# Substitutions in a minibinder against ribosomal protein bS20

A helical surface crowded with arginine and lysine poses a chemical problem: a binder must accommodate long, flexible, positively charged side chains that are already well solvated by water. The site considered here, on small ribosomal subunit protein bS20 from Chloroflexota, is such a surface. All structures and binding effects below are computed, and none is measured.

Target sequence: MLIVVGDLRKVPSAKAFRVSERKKSINQPLRSRAKNLVTRTRNKIAEGDMEAAEIAAKGAVVALDKAASKGAIHKNTASRKKSRLIRHLNDAKNSRE

Starting binder: GIEEIERKLERIERFVEDYREAGEKKYSKAQLYQALDRLDDLLILANDIYSELEAAEEDEDEEERERLLRRAEEAKRRIENAIKSVLKLLGEPD

Backbone model:
Amino acid sequence: MLIVVGDLRKVPSAKAFRVSERKKSINQPLRSRAKNLVTRTRNKIAEGDMEAAEIAAKGAVVALDKAASKGAIHKNTASRKKSRLIRHLNDAKNSRE
Amino acid sequence: GIEEIERKLERIERFVEDYREAGEKKYSKAQLYQALDRLDDLLILANDIYSELEAAEEDEDEEERERLLRRAEEAKRRIENAIKSVLKLLGEPD
Repeated sequence: MLIVVGDLRKVPSAKAFRVSERKKSINQPLRSRAKNLVTRTRNKIAEGDMEAAEIAAKGAVVALDKAASKGAIHKNTASRKKSRLIRHLNDAKNSRE
Repeated sequence: GIEEIERKLERIERFVEDYREAGEKKYSKAQLYQALDRLDDLLILANDIYSELEAAEEDEDEEERERLLRRAEEAKRRIENAIKSVLKLLGEPD
């Protein structure tokens, strides 16, 4: 049987793949925690529960900072996500009045 | 991989175009923030794939590695453009 060239074109070396899998196992829980708290914040904003949204937002900021500190995301990415989340919360709070 | 990123990115790009045409009558501001979150997550994954390909030591298929690197860079560029588009629709600077 022929070697399937197209399939090999999409796969990095086995060594690079194994290194990537180890980093994913370390980084993914940190990324998932931050993502979940950001999503919870946006959901509480949509529900109009600003008290719960503020609590979730504080947790999201902590989780984003932790993920950046551990190298799971770039610090610039964490800063942007925090800024956008806080802006959404503030806009929602101002619109209530 | 990169194929999954491209597939998800295409769906978000279609959503952005639909939002431009239909506007707030059909979609909500919350959906724009959701799209922005998804784009940020795709950018993280695209950067991971790029780093994996850059770190690859094997020379057995260097032409394919370079092709995949260019593909990952294009995906990153498309993601960044989509982010700019969503921010424009939100009326917010990056």

Each trial modifies the template, the best design so far. Residues belong to the 94-residue binder unless marked as the target's.

## Trial 1: p.Glu13Met/p.Lys29Glu

Glu13 in helix 1 has no stable target contact, and Lys29 in helix 2 grazes target Asp91. Predicted affinity is essentially unchanged, and the template stays. The binder adopts a different pose, with Glu29 forming a salt bridge to target Arg40 and Met13 unengaged.

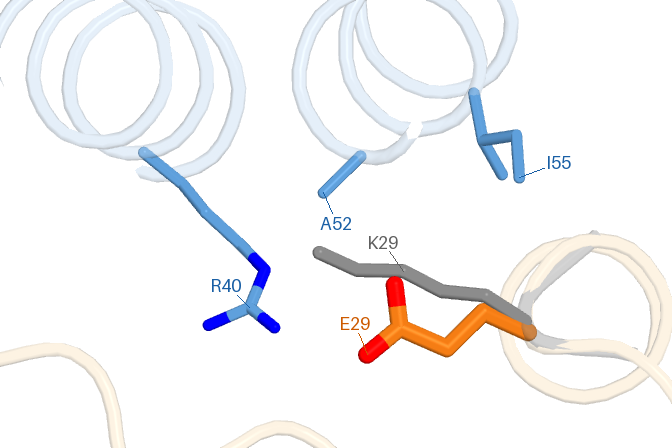
p.Lys29Glu near target Arg40, Ala52 and Ile55 (blue), with the old side chain gray, the new one orange and the old binder overlaid on the new pose. Dashes in these pictures mark polar contacts in a single prediction; the text follows the consensus of the predictions, so the two can differ.

## Trial 2: p.Asp37Tyr

Asp37 in helix 2 lies against target Arg42 and forms a salt bridge with it. The predicted effect is negative. The variant cannot be placed reliably, perhaps because a bulky neutral ring replaces a compact counter-charge.

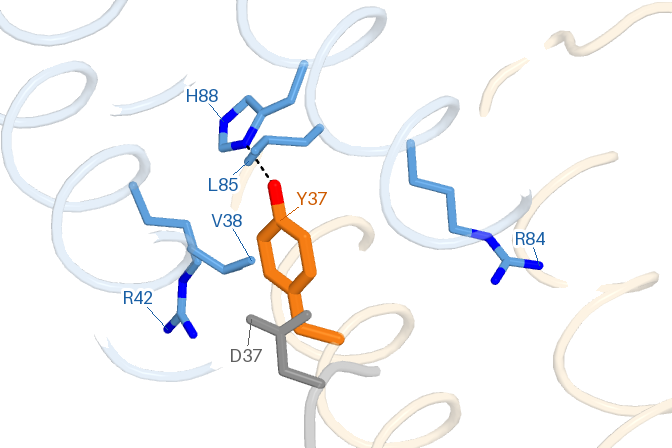
p.Asp37Tyr among target Val38, Arg42, Arg84 and His88.

## Trial 3: p.Glu64Tyr

Glu64 in helix 3 makes no persistent target contact. The predicted effect is neutral, so the substitution is not kept. Tyr64 also finds no partner, although the pose shifts and Asp41 loses its salt bridge to target Lys35.

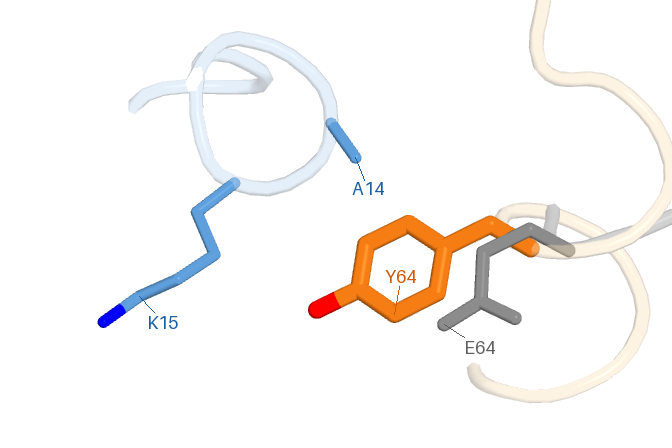
p.Glu64Tyr with target Ala14 and Lys15, the old binder overlaid on the new pose.

## Trial 4: p.Tyr33Pro/p.Glu92Asp

Tyr33 in helix 2 rests on target Arg42 and His88, while loop residue Glu92 pairs with target Arg87. Predicted affinity falls, and the binding geometry becomes uncertain. Proline may disrupt the helix and aspartate shortens the acid's reach, but their contributions cannot be separated.

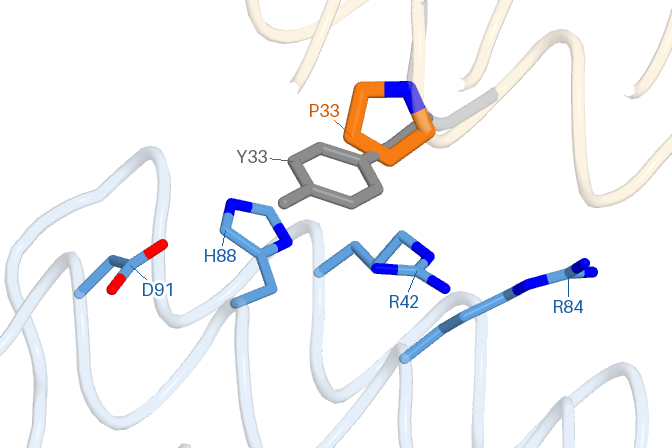
p.Tyr33Pro overlaid on the earlier pose, with target Arg42, Arg84, His88 and Asp91.

## Trial 5: p.Glu52Phe

Glu52 in helix 2 hydrogen-bonds to target Ser20. With phenylalanine, predicted affinity falls. No dependable pose emerges; losing both a hydrogen-bond acceptor and a negative charge is a plausible cause.

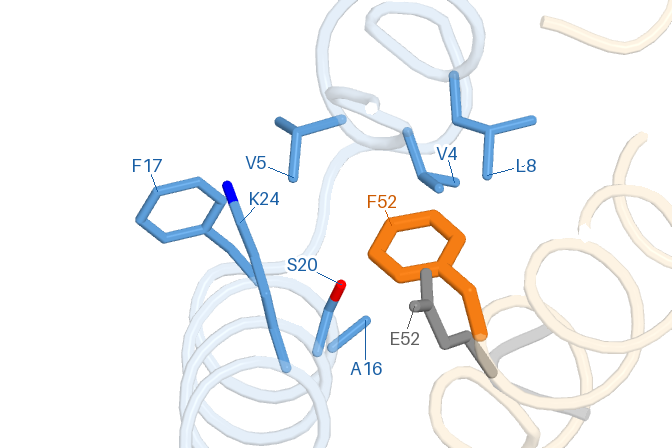
p.Glu52Phe near target Ala16, Phe17, Ser20 and Lys24.

## Trial 6: p.Leu36Ala

Leu36 in helix 2 presses against target Arg84. Predicted affinity rises, and this variant becomes the template. Ala36 keeps that contact, Tyr33 now reaches the same arginine, and Asp40 gains a salt bridge to target Arg80, although Glu92 loses its bridge to target Arg87. The smaller side chain probably lets its neighbours settle against the target.

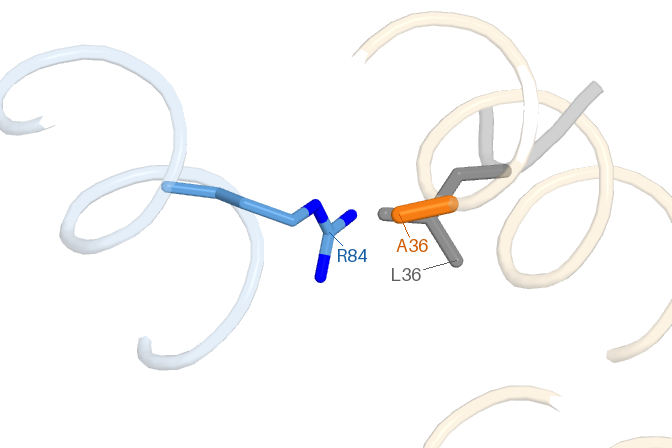
p.Leu36Ala beside target Arg84.

## Trial 7: p.Ala36Met/p.Glu57Lys

Ala36 touches target Arg84, whereas loop residue Glu57 has no regular partner. The predicted effect is strongly negative, leaving the complex poorly defined. Methionine may crowd the interface, and lysine may be repelled by the basic target; neither is tested alone.

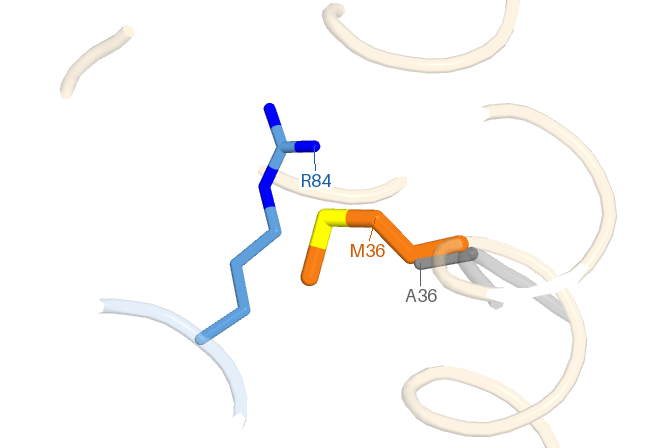
p.Ala36Met beside target Arg84.

## Trial 8: p.Asp48Asn

Asp48 in helix 2 forms a salt bridge with target Arg31. Predicted affinity falls sharply, and the binder's placement becomes doubtful. Because asparagine is nearly the same size, the missing charge is the likely cause.

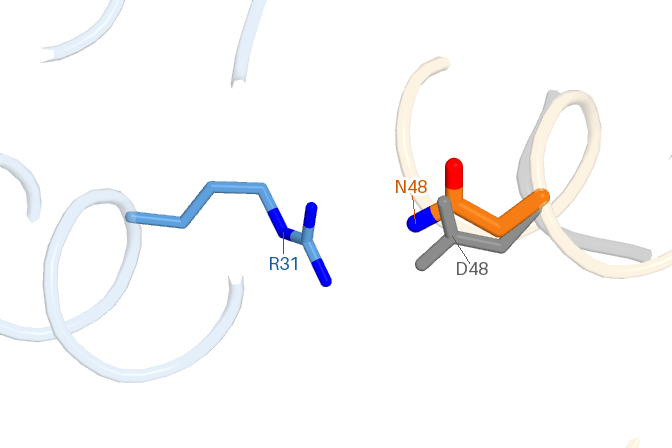
p.Asp48Asn beside target Arg31.

## Trial 9: p.Leu43Gln

Leu43 in helix 2 only brushes target Thr77 and Arg80. The predicted effect is negative. Gln43 hydrogen-bonds to target Thr77 and Asp40 gains a salt bridge to target Lys81, so the contacts do not explain the decline.

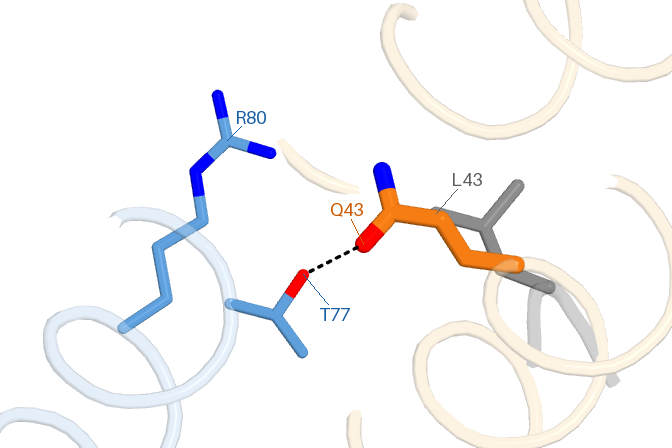
p.Leu43Gln with target Thr77 and Arg80.

## Trial 10: p.Ala36Leu/p.Ala55Leu

Ala36 meets target Arg84, while Ala55, farther along helix 2, has no lasting contact. Predicted affinity falls steeply, with no trustworthy pose. Restoring Leu36 presumably undoes the benefit of trial 6, though Leu55 may add to the loss.

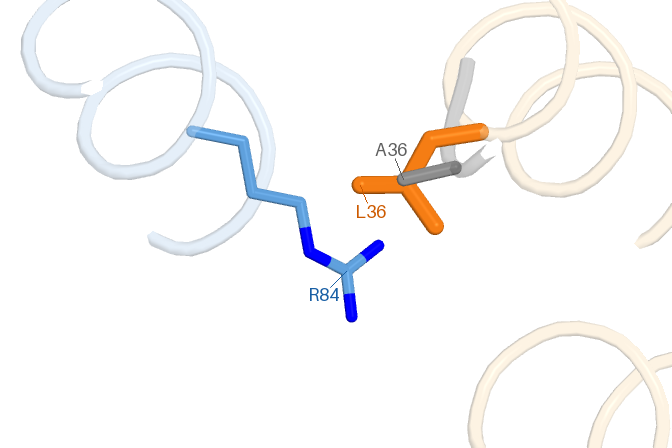
p.Ala36Leu beside target Arg84.

## Trial 11: p.Ala36Asp

An acid replaces the methyl group lying against target Arg84. The predicted effect is strongly negative, and the binding mode is unresolved. Despite the complementary charge, this spot may be too confined to hold and solvate a carboxylate.

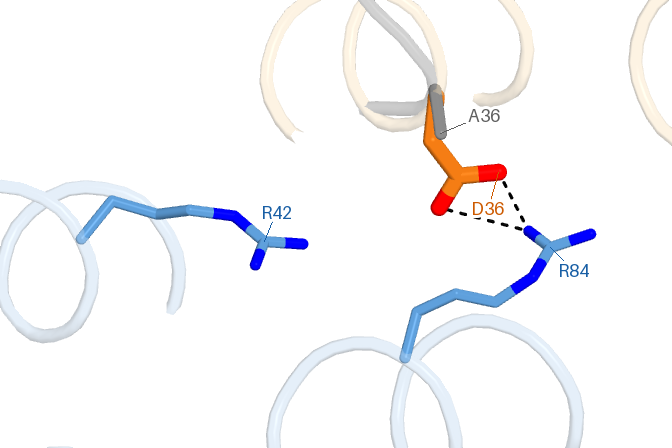
p.Ala36Asp with target Arg42 and Arg84.

## Trial 12: p.Asp37Gly

In the current template, Asp37 bridges target Arg42 and Arg84. A large fall in predicted affinity follows, and the binder cannot be positioned with confidence. Glycine may loosen the helix, but the loss with tyrosine as well points to the missing carboxylate.

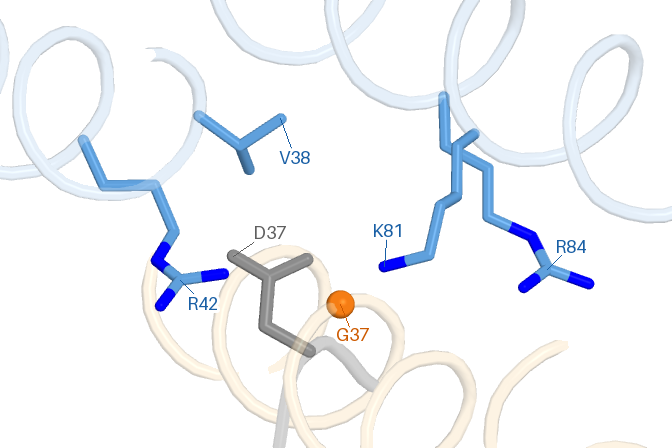
p.Asp37Gly among target Val38, Arg42, Lys81 and Arg84.

## Trial 13: p.Tyr33Leu

Tyr33 now lies against target Arg84, Arg87 and His88 and hydrogen-bonds to target Asp91. Predicted affinity falls markedly, and the pose is uncertain. Leucine suits a helix, so the loss probably reflects the absent ring and hydroxyl.

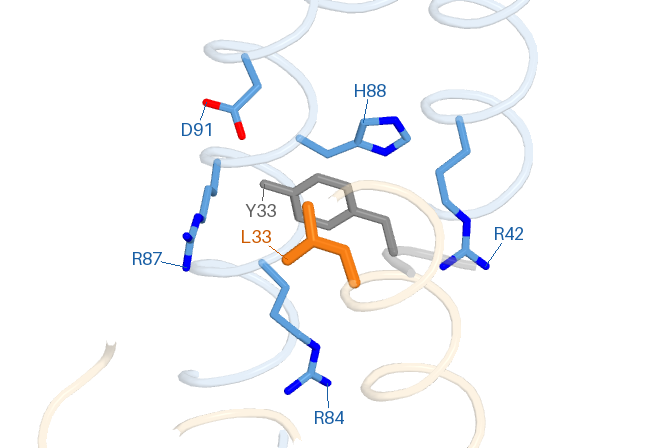
p.Tyr33Leu among target Arg84, Arg87, His88 and Asp91.

## Trial 14: p.Ala22Glu

Ala22 in helix 1 does not engage the target. Predicted affinity holds level, and the template is retained. Glu22 is equally unengaged, though Leu87 gains contact with target Arg84. Negative charge away from the interface seems to offer little.

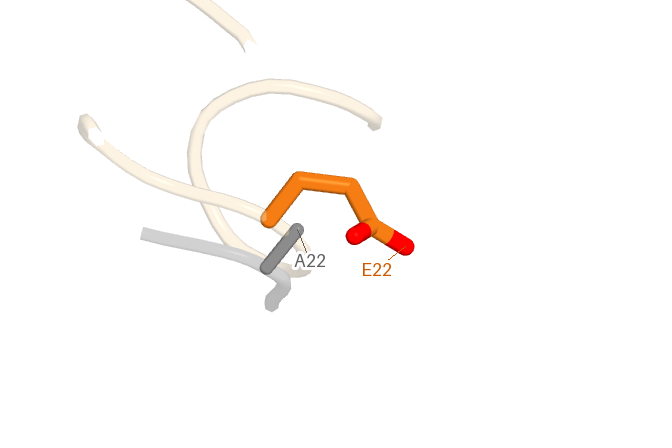
p.Ala22Glu, with no target residue close enough to draw.

## Trial 15: p.Asp48Thr

Threonine replaces the aspartate paired with target Arg31. The predicted effect is strongly negative, and no reliable arrangement is found. As with asparagine, a neutral polar group appears unable to stand in for the charge.

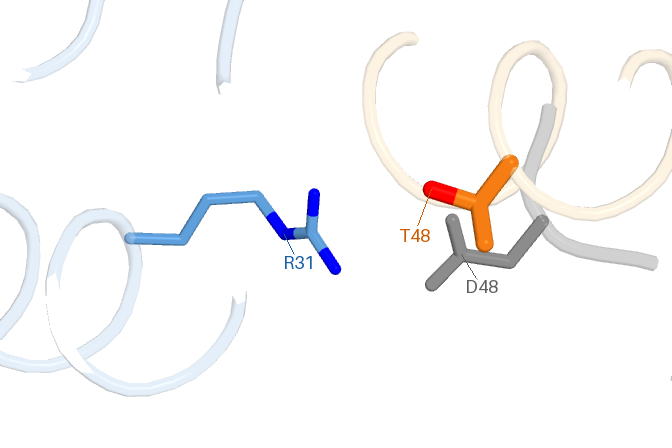
p.Asp48Thr beside target Arg31.

## Trial 16: p.Leu87Gly

Leu87 in helix 3 has no sustained target contact in the template. Predicted affinity rises greatly, and Gly87 is carried forward. In a shifted pose, glycine only skims target Arg84, but that arginine gains a backbone hydrogen bond with Ile83 and trades its salt bridge to Asp40 for one to Glu92. Removing bulk may make room for this rearrangement.

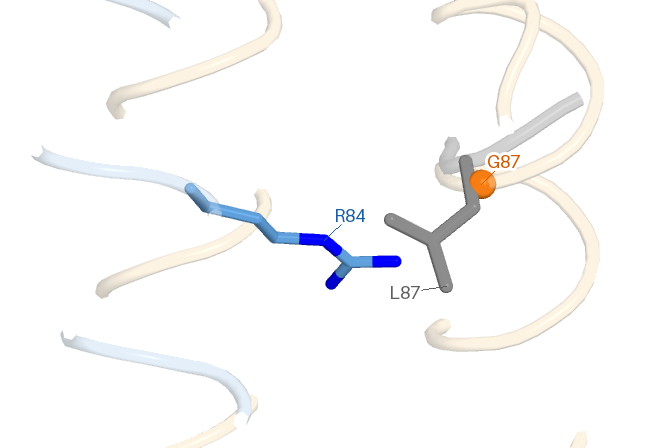
p.Leu87Gly beside target Arg84.

## Trial 17: p.Glu92Trp

Glu92 forms salt bridges with target Arg84 and Arg87. Predicted affinity changes little, so glutamate stays. Trp92 lies against both arginines, and as the pose shifts, Asp37 and Asp40 pair with target Arg84. These gains may offset the lost bridges and the hydrogen bonds lost at Glu52 and Ile83.

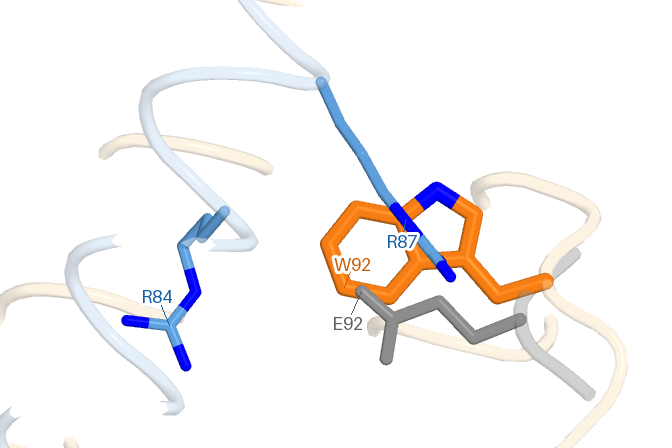
p.Glu92Trp with target Arg84 and Arg87.

## Trial 18: p.Glu60Leu/p.Val86Ala

Loop residue Glu60 contacts target Lys10, and Val86 in helix 3 grazes target Arg84. The predicted effect is positive, and both substitutions are kept. Leu60 has no stable partner and Ala86 remains marginal, but the pose shifts: Asp48 meets target Lys23, Ala55 meets target Lys15, and Glu52 exchanges its hydrogen bond to target Ser20 for a salt bridge to target Lys23. The benefit appears indirect and cannot be assigned to either substitution.

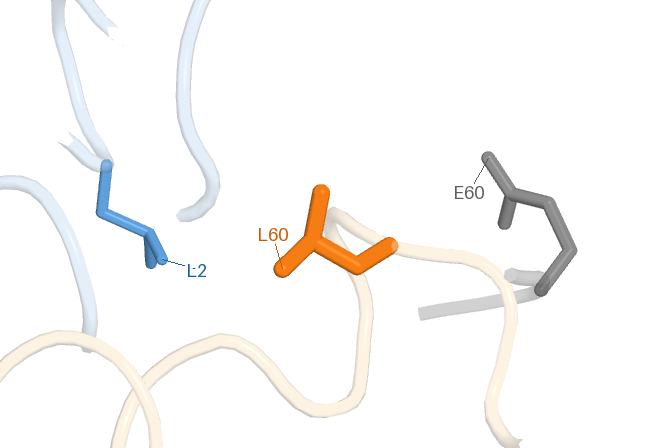
p.Glu60Leu with target Leu2, the old binder overlaid on the new pose.

## The design carrying p.Leu36Ala/p.Glu60Leu/p.Val86Ala/p.Leu87Gly

The variant from trial 18 is the best overall, with a confidently modelled interface and predicted affinity far above that of the starting binder.

Final binder: GIEEIERKLERIERFVEDYREAGEKKYSKAQLYQAADRLDDLLILANDIYSELEAAEEDLDEEERERLLRRAEEAKRRIENAIKSAGKLLGEPD

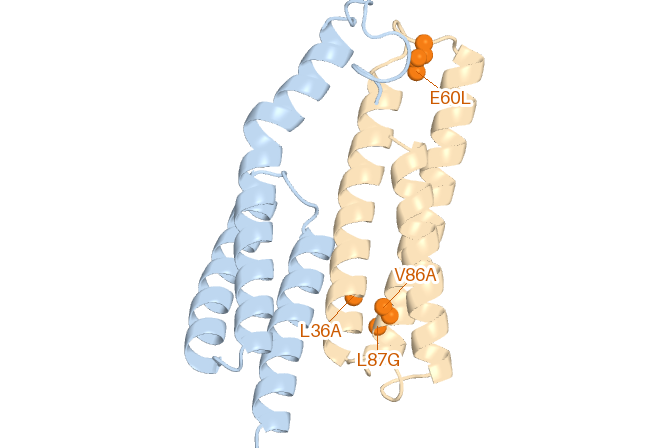
The final complex, with the target pale blue, the binder pale orange and side chains that differ from the start as orange spheres.

## What the predictions favor

The predictions favor an acidic face on helix 2. In the final model, Asp37 and Asp41 pair with target Lys35 and Lys81, Asp40 with target Arg80, Asp48 with target Arg31, and Glu52 with target Lys23. The trials support acids at positions 37, 48 and 52; the case for Asp40 and Asp41 rests on contacts alone, as does that for hydrophobic Ile44 against target Arg31, Ile73 and Thr77.

Around target Arg84, the preferred combination is tyrosine at 33, alanine at 36 and glycine at 87, while position 92 accepts glutamate or tryptophan. The predictions argue against neutralizing the tested acids at 37, 48 and 52, removing the ring at 33, replacing Leu43 with glutamine, or placing a larger side chain, even an acidic one, at 36.